Mutating a nanobody against V-type ATP synthase subunit F

The target is V-type ATP synthase subunit F from Chloroflexota: MARITVITTSDLAPGFRLTGARVLVADDAARAERLLRQELEEGRPGIIALLEPFYHALPEDLLHRIQTEYEPLVMPLPDGLPGRGQIARRQRLAEMMRRVIGYSLTFRGEEA

The starting nanobody, numbered sequentially rather than by an antibody scheme: EVQLVESGGGLVQAGGSLRLSCVASGIISPNNPMAWYRQPPGNERDWVATIRGSSTYYADSVKGRFTVSRDNAKNTLYLQMNSLEPEDTATYYCWDAGRNIWGQGTLVTVSS

Here is the predicted structure of the unmutated complex.
Amino acid sequence: MARITVITTSDLAPGFRLTGARVLVADDAARAERLLRQELEEGRPGIIALLEPFYHALPEDLLHRIQTEYEPLVMPLPDGLPGRGQIARRQRLAEMMRRVIGYSLTFRGEEA
Amino acid sequence: EVQLVESGGGLVQAGGSLRLSCVASGIISPNNPMAWYRQPPGNERDWVATIRGSSTYYADSVKGRFTVSRDNAKNTLYLQMNSLEPEDTATYYCWDAGRNIWGQGTLVTVSS
């Protein structure tokens, strides 16, 4: 079973926890980078979902590494930007989780 | 409390140039990543460019046409936009990675 880990802000973390995902909280890019490096050092297979603004704030060498290595798969979660309200944000959260779940199912099928 | 204020948006013809500014109300560390994002009308918000220390990174769609820079003495982030296309029409947002804060945006309209 591939582990799904979400690195997200404190305001979004409760929503991801309700889905049963493992959540690591980062409220700025420096902490997000530290948490990502720690997860990569452990090397556990699975998916690490990282808020898009934090993803693009990573150093170039780290970005290259995660874009060329697939275990764990590091994917950006779209839309760390202010939305048009809480409803739009909740809809995007649900879509983000569906994409992560869908990839996990597809990835397992291909790997097996 | 730091606030970000974008300015410099407006109407410009295709092929033209425009320079956006983002002024921070407080001191921003030179190594703190800052970024530009944009939201085209009716579309999702997209990453445009990031500056981290002396390193700059760009989305493929703007590489070679846009330049991000910063003036640390003025706490100001810039986006120089050249060879503008109608597809560059969007509200442009400034983002401070260290505090995870966003500006209110400035509208850029590129007419054909």

Every structure and binding outcome here comes from computation, not measurement.

1. True or false: with T50L and Y57D, the binder no longer binds as well as the incumbent, the best design so far? True, predicted binding is far weaker, and no reliable complex emerges. In the starting binder's CDR2, Thr50 hydrogen-bonds to the backbone of target His56, and Tyr57 rests against target Glu60. Leucine cannot donate that bond, and aspartate may repel Glu60, so either could be responsible.

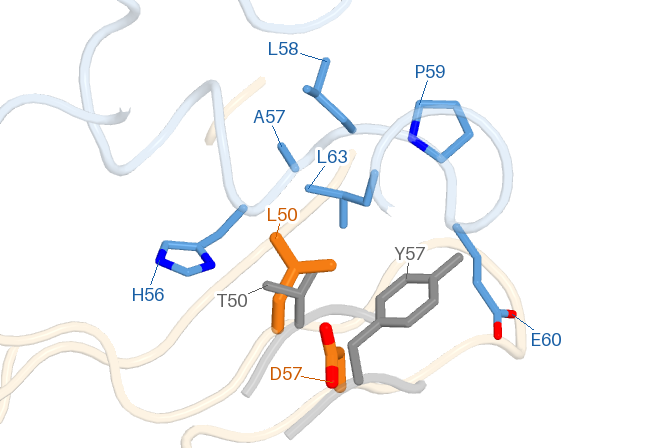
T50L and Y57D near target His56 and Glu60, with old side chains gray, new ones orange and target residues blue. Dashes in these pictures mark polar contacts in a single prediction; the description keeps to bonds found in a majority of the models.

2. Do T50S and R52T help, hurt or make no difference? They hurt the prediction badly, leaving the binding mode uncertain. Arg52, also in CDR2, forms a salt bridge with target Glu33, hydrogen-bonds to the Ala57 backbone and lies against Pro59. Threonine lacks both its charge and its reach, a likely cost, though Ser50 may contribute.

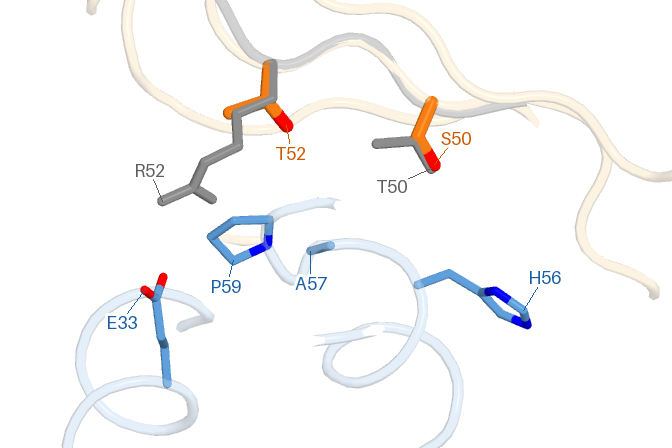
T50S and R52T laid onto the earlier pose, with target Glu33, His56, Ala57 and Pro59.

3. Imagine the incumbent with only W95Y and A97F changed in CDR3. How would its affinity compare? Predicted affinity is far lower, with no convincing placement. Binder Trp95 covers a hydrophobic patch of target Pro53, Phe54 and Ala57, while binder Ala97 makes a backbone-to-backbone hydrogen bond with target Ala29. Tyrosine may cover less of the patch, or phenylalanine may crowd that close approach.

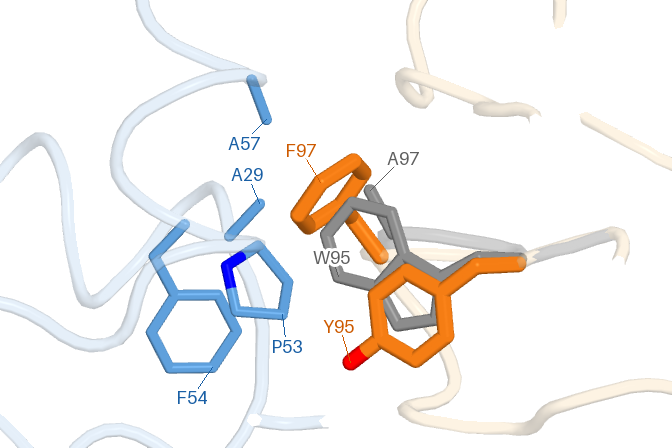
W95Y and A97F laid onto the earlier pose, with target Ala29, Pro53, Phe54 and Ala57.

4. True or false: T50A with R52T weakens binding? True, by a wide predicted margin, and the model cannot settle on a complex. Alanine removes the hydroxyl that Thr50 offers the target's His56 backbone. Round 2 kept a hydroxyl and also lost heavily, which points toward the shared loss of Arg52 without isolating it.

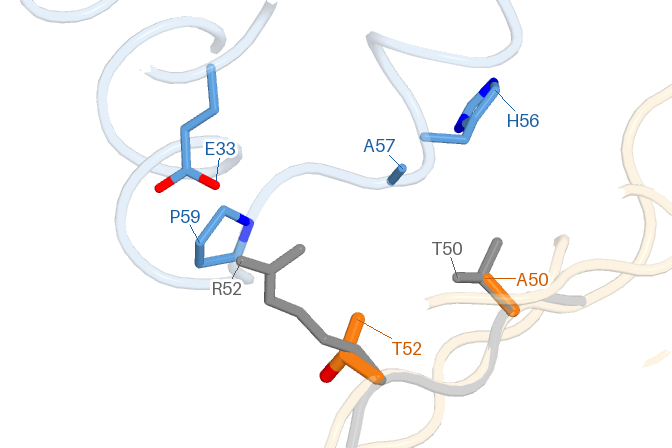
T50A and R52T laid onto the earlier pose, with target Glu33, His56, Ala57 and Pro59.

5. How do R52H and G98Q rate: helpful, harmful or neutral? Very harmful in the model, which finds no trustworthy pose. Histidine is shorter than arginine and mostly uncharged, a poor substitute opposite target Glu33. Gly98 in CDR3 only grazes target Asp28, but the effect of glutamine there cannot be separated out.

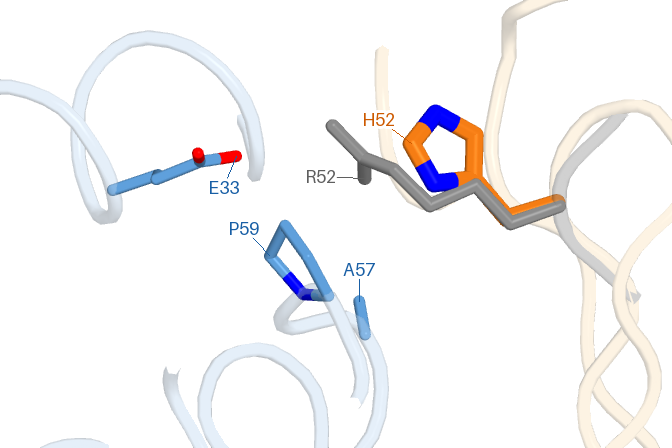
R52H laid onto the earlier pose, with target Glu33, Ala57 and Pro59.

6. Suppose A97Q is the only mutation. What happens to affinity? It is predicted to fall sharply, and the docking becomes unreliable. Glutamine has the same backbone groups as alanine, so it could in principle keep the bond to target Ala29. The likelier problem is room for its side chain where the backbones meet, consistent with round 3.

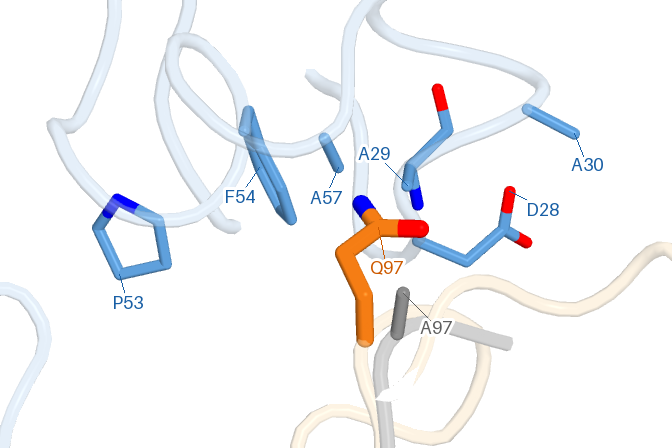
A97Q laid onto the earlier pose, with target Asp28, Ala29, Ala30 and Phe54.

7. True or false: N100F leaves the binder behind the incumbent? True, far behind in predicted binding, with no dependable pose. Asn100 in CDR3 lies against target Phe54, so another ring might seem a natural partner. However, the acidic Asp27 and Asp79 of the target are nearby, and a large, wholly nonpolar side chain may suit them poorly.

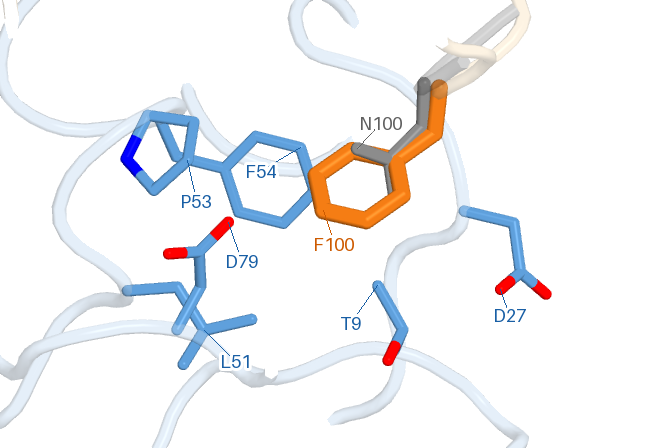
N100F near target Thr9, Asp27, Phe54 and Asp79.

8. Does Y57W help, hurt or leave things level? It hurts predicted binding. Tryptophan leans on target Glu60 just as tyrosine does, so the larger ring gains no new partner. Elsewhere, binder framework residue Arg45 loses its salt bridge with target Asp79, a change the local contacts do not explain.

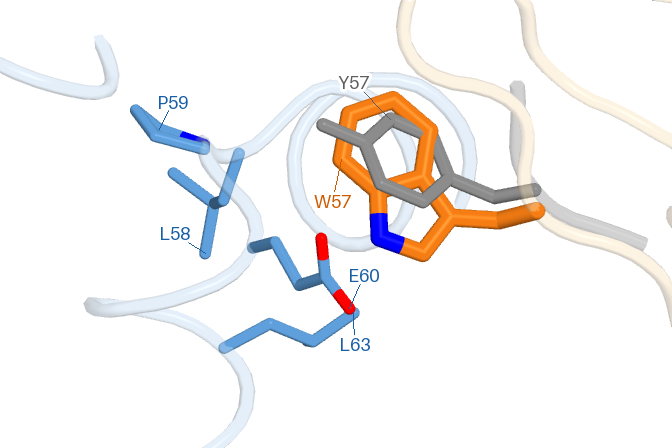
Y57W near target Pro59, Glu60 and Leu63.

9. Picture the incumbent with Y57R alone. Is affinity higher, lower or similar? Higher, the model predicts, and this becomes the incumbent. In place of tyrosine's contact with target Glu60, arginine hydrogen-bonds to both the backbone and side chain of target His56 and packs against Leu63. A long, flexible chain ending in hydrogen-bond donors seems to suit this helical surface better than a ring.

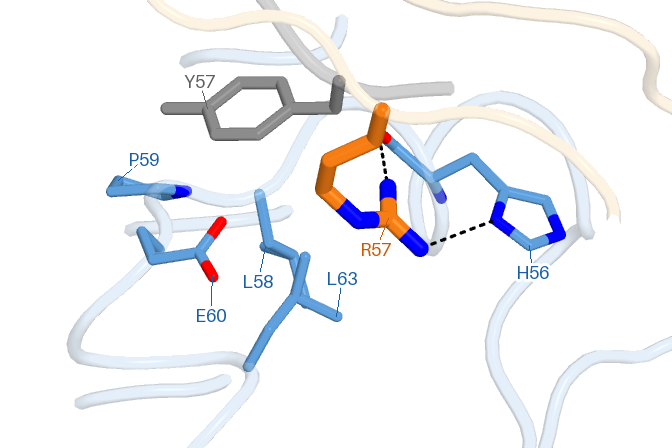
Y57R near target His56, Glu60 and Leu63.

10. True or false: adding P33L and N100P weakens binding? True, the predicted loss is large, and no clear binding mode remains. Pro33 in CDR1 sits against target Ala57, and Asn100 against target Phe54. Removing one proline and introducing another could reshape both loops, so neither mutation can take the blame alone.

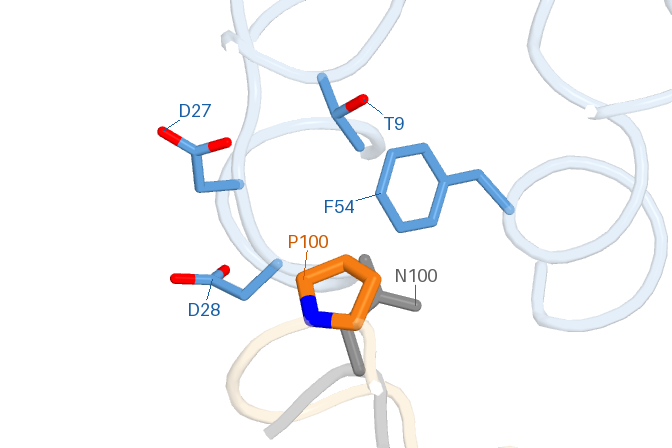
N100P near target Thr9, Asp27, Asp28 and Phe54.

11. Are T50F and G98S a help, a hindrance or neutral? A severe hindrance to predicted binding, with the complex left unresolved. In this incumbent, Thr50 only brushes target His56, and Gly98 only brushes target Asp28. A light contact need not mean spare room, and phenylalanine may be too bulky, although serine's part is unknown.

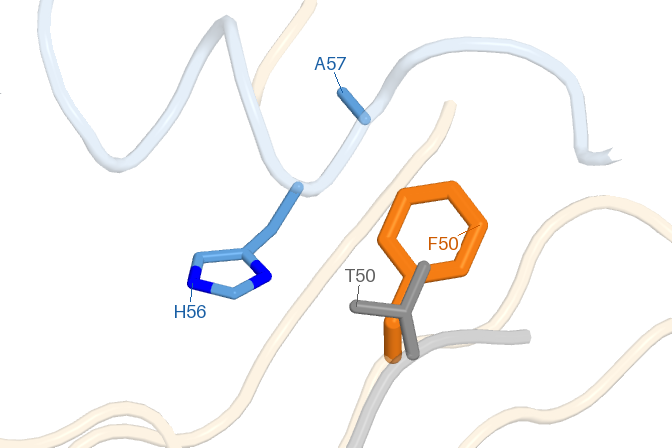
T50F near target His56 and Ala57.

12. Imagine a version differing only by N31D and G98N. How would it bind? More tightly in the prediction, so both mutations carry forward. Position 31 in CDR1 has no lasting target contact before or after. Asn98 lightly touches target Ala29 and Ala30 as well as Asp28. Binder Asn100 gains a hydrogen bond to the target's Asp27 backbone, while binder Glu44 loses a salt bridge with target Arg99. CDR3 may be better seated, but the credit belongs to the pair.

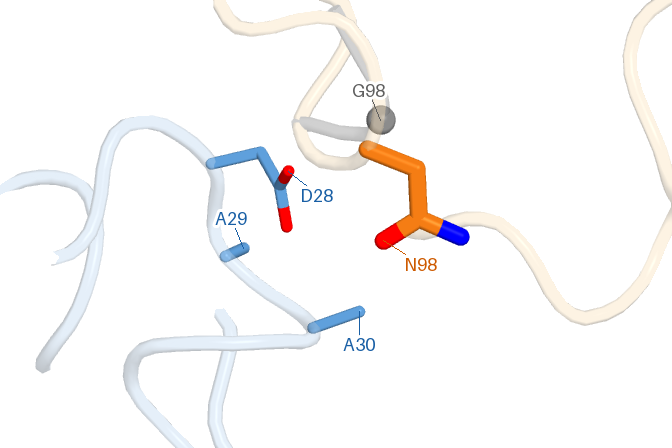
G98N near target Asp28, Ala29 and Ala30.

13. True or false: with W95L, the binder falls short of the incumbent? True, predicted binding is much weaker. Leucine keeps contact with target Pro53 but gives up Phe54 and Ala57. Binder Tyr37 also leaves Pro53, and binder Asn100 loses its hold on Asp27 and Phe54. Tryptophan's broad ring apparently both covers the patch and supports neighboring contacts.

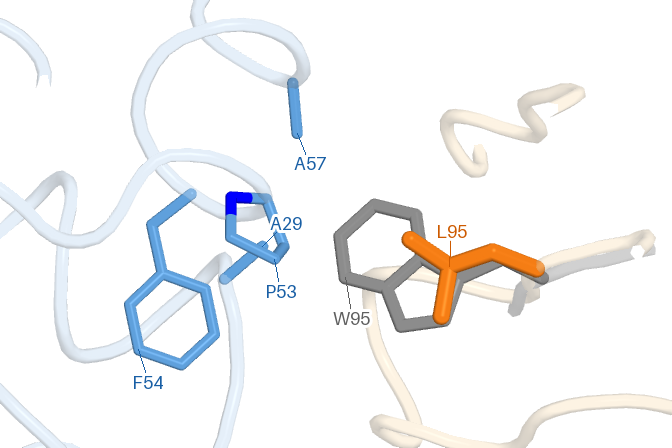
W95L near target Pro53, Phe54 and Ala57.

14. Would you rate A97K with N98G as helpful, harmful or neutral? Strongly harmful by prediction, with no credible complex. Restoring Gly98 removes asparagine's light contacts, but earlier designs dock with glycine there. Suspicion therefore falls more on Lys97, another large side chain where the binder backbone meets target Ala29.

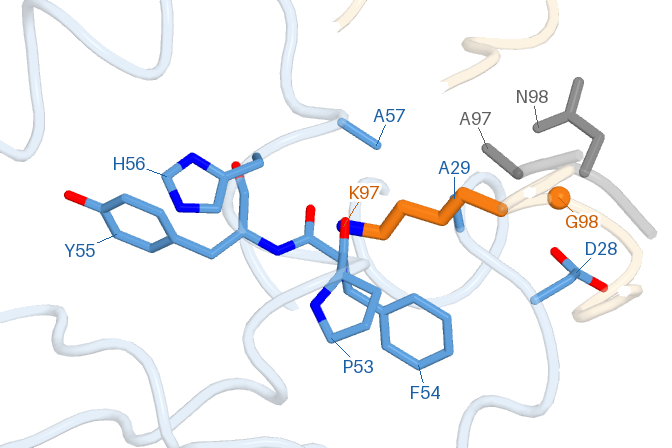
A97K and N98G laid onto the earlier pose, with target Asp28, Ala29, Pro53 and Phe54.

15. Suppose only N100Y changes. How does affinity compare? The computed affinity is lower. Tyrosine packs against target Thr9, Pro53 and Phe54 and hydrogen-bonds to Asp79, but gives up asparagine's bond to the Asp27 backbone and its contact with Asp28. Binder Tyr37 also loses target Pro53, and binder Arg57 loses its bond to the His56 side chain. The new contacts seemingly do not repay those displaced.

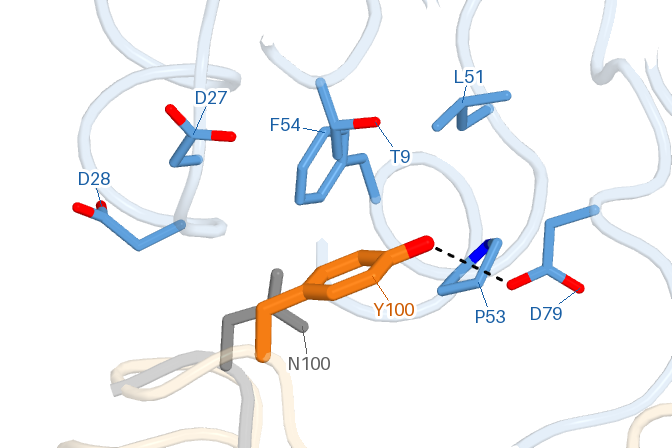
N100Y near target Thr9, Asp27, Pro53, Phe54 and Asp79.

16. True or false: P33T costs the binder affinity? True, according to the prediction. Threonine sits against target Ala57 just as proline does, so the contacts do not explain the loss. Proline's rigidity may help hold CDR1 in shape.

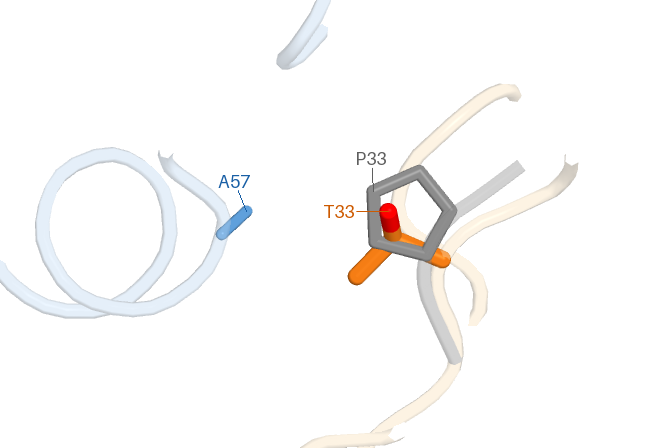
P33T beside target Ala57.

17. Does R57I help, hurt or do neither? It hurts modelled binding. Isoleucine cannot make arginine's hydrogen bonds to target His56, and it only skims that residue and Leu63. As with the aromatic side chains, hydrophobic bulk appears a poor substitute for a long donor.

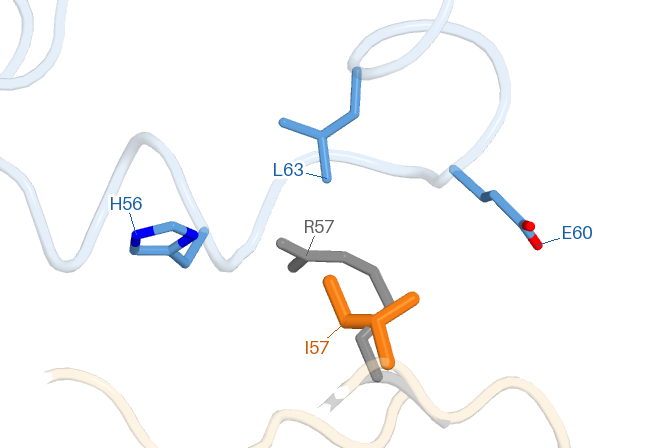
R57I near target His56, Glu60 and Leu63.

18. Imagine the incumbent with just T50Y. Where does affinity land? Far lower in the prediction. Tyrosine packs against target His56 and Ala57, where threonine makes only slight contact with His56. Binder Arg57 even gains a salt bridge with target Glu60, and binder Trp102 reaches target Leu81. However, binder Pro33 and Arg52 lose their contacts with Ala57, and the bridge from binder Arg45 to target Asp79 breaks. The ring probably wedges its neighbors out of position.

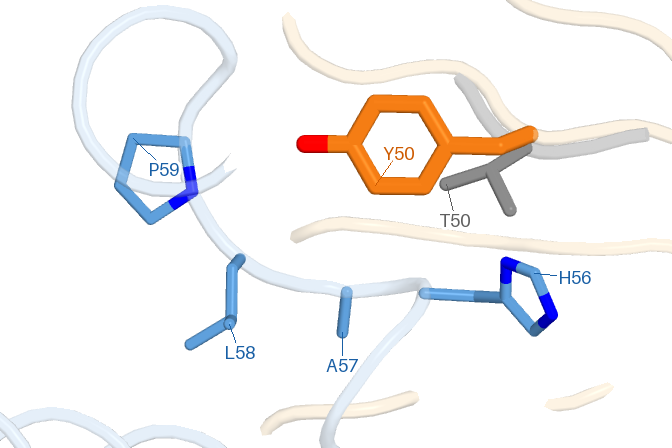
T50Y near target His56, Ala57, Leu58 and Pro59.

19. True or false: with N100S, the binder no longer matches the incumbent? True, it is predicted to bind less well. Serine only grazes target Asp27, Asp28 and Phe54, losing asparagine's hydrogen bond and packing. It appears too short, whereas the aromatic rings appear too large.

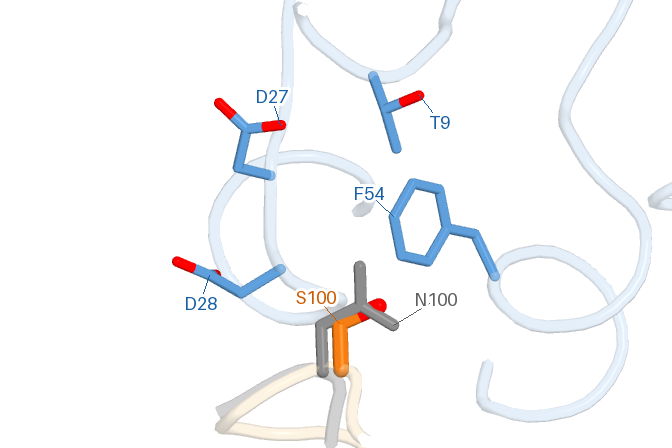
N100S near target Asp27, Asp28 and Phe54.

The best design overall comes from round 12 and carries N31D, Y57R and G98N. It is predicted to bind far better than the start, with moderate confidence in the modelled interface.

Its sequence is: EVQLVESGGGLVQAGGSLRLSCVASGIISPDNPMAWYRQPPGNERDWVATIRGSSTRYADSVKGRFTVSRDNAKNTLYLQMNSLEPEDTATYYCWDANRNIWGQGTLVTVSS

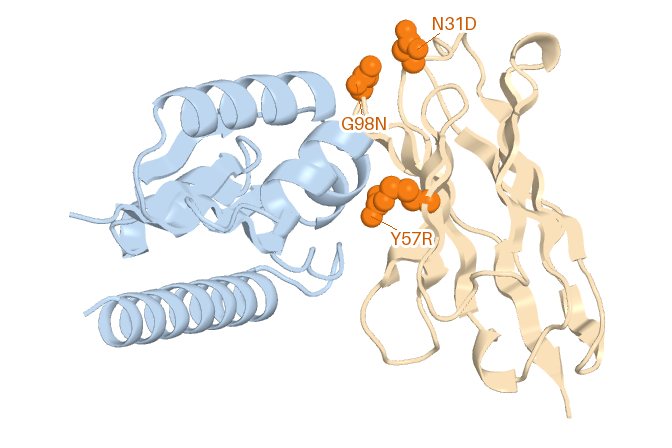
The final complex, with the target pale blue, the binder pale orange and side chains that differ from the start as orange spheres.

So what does this target want? The predictions favor a broad aromatic side chain, Trp95, over the target's Pro53, Phe54 and Ala57, flanked by binder Pro33, Tyr37 and Trp102. In CDR2 they favor long, positively charged donors: Arg57 for target His56 and, on evidence from paired mutations only, Arg52 for target Glu33 and the Ala57 backbone. In CDR3 they favor a small Ala97 against target Ala29 and a mid-sized polar Asn100 reaching the Asp27 backbone, with Asn98 and CDR1's Asp31 supported as a pair.

The final model also has binder Trp47 against target His56, binder Ser55 hydrogen-bonded to target Glu60, and salt bridges from binder Glu44 and Arg45 to target Arg92 and Asp79, though no round mutates these positions.

The predictions argue against bulk at binder positions 50 and 97, rings or a shorter side chain at 100, hydrophobic replacements for Arg57, and giving up Trp95 or Pro33. They also disfavor side chains that win new contacts by displacing established ones.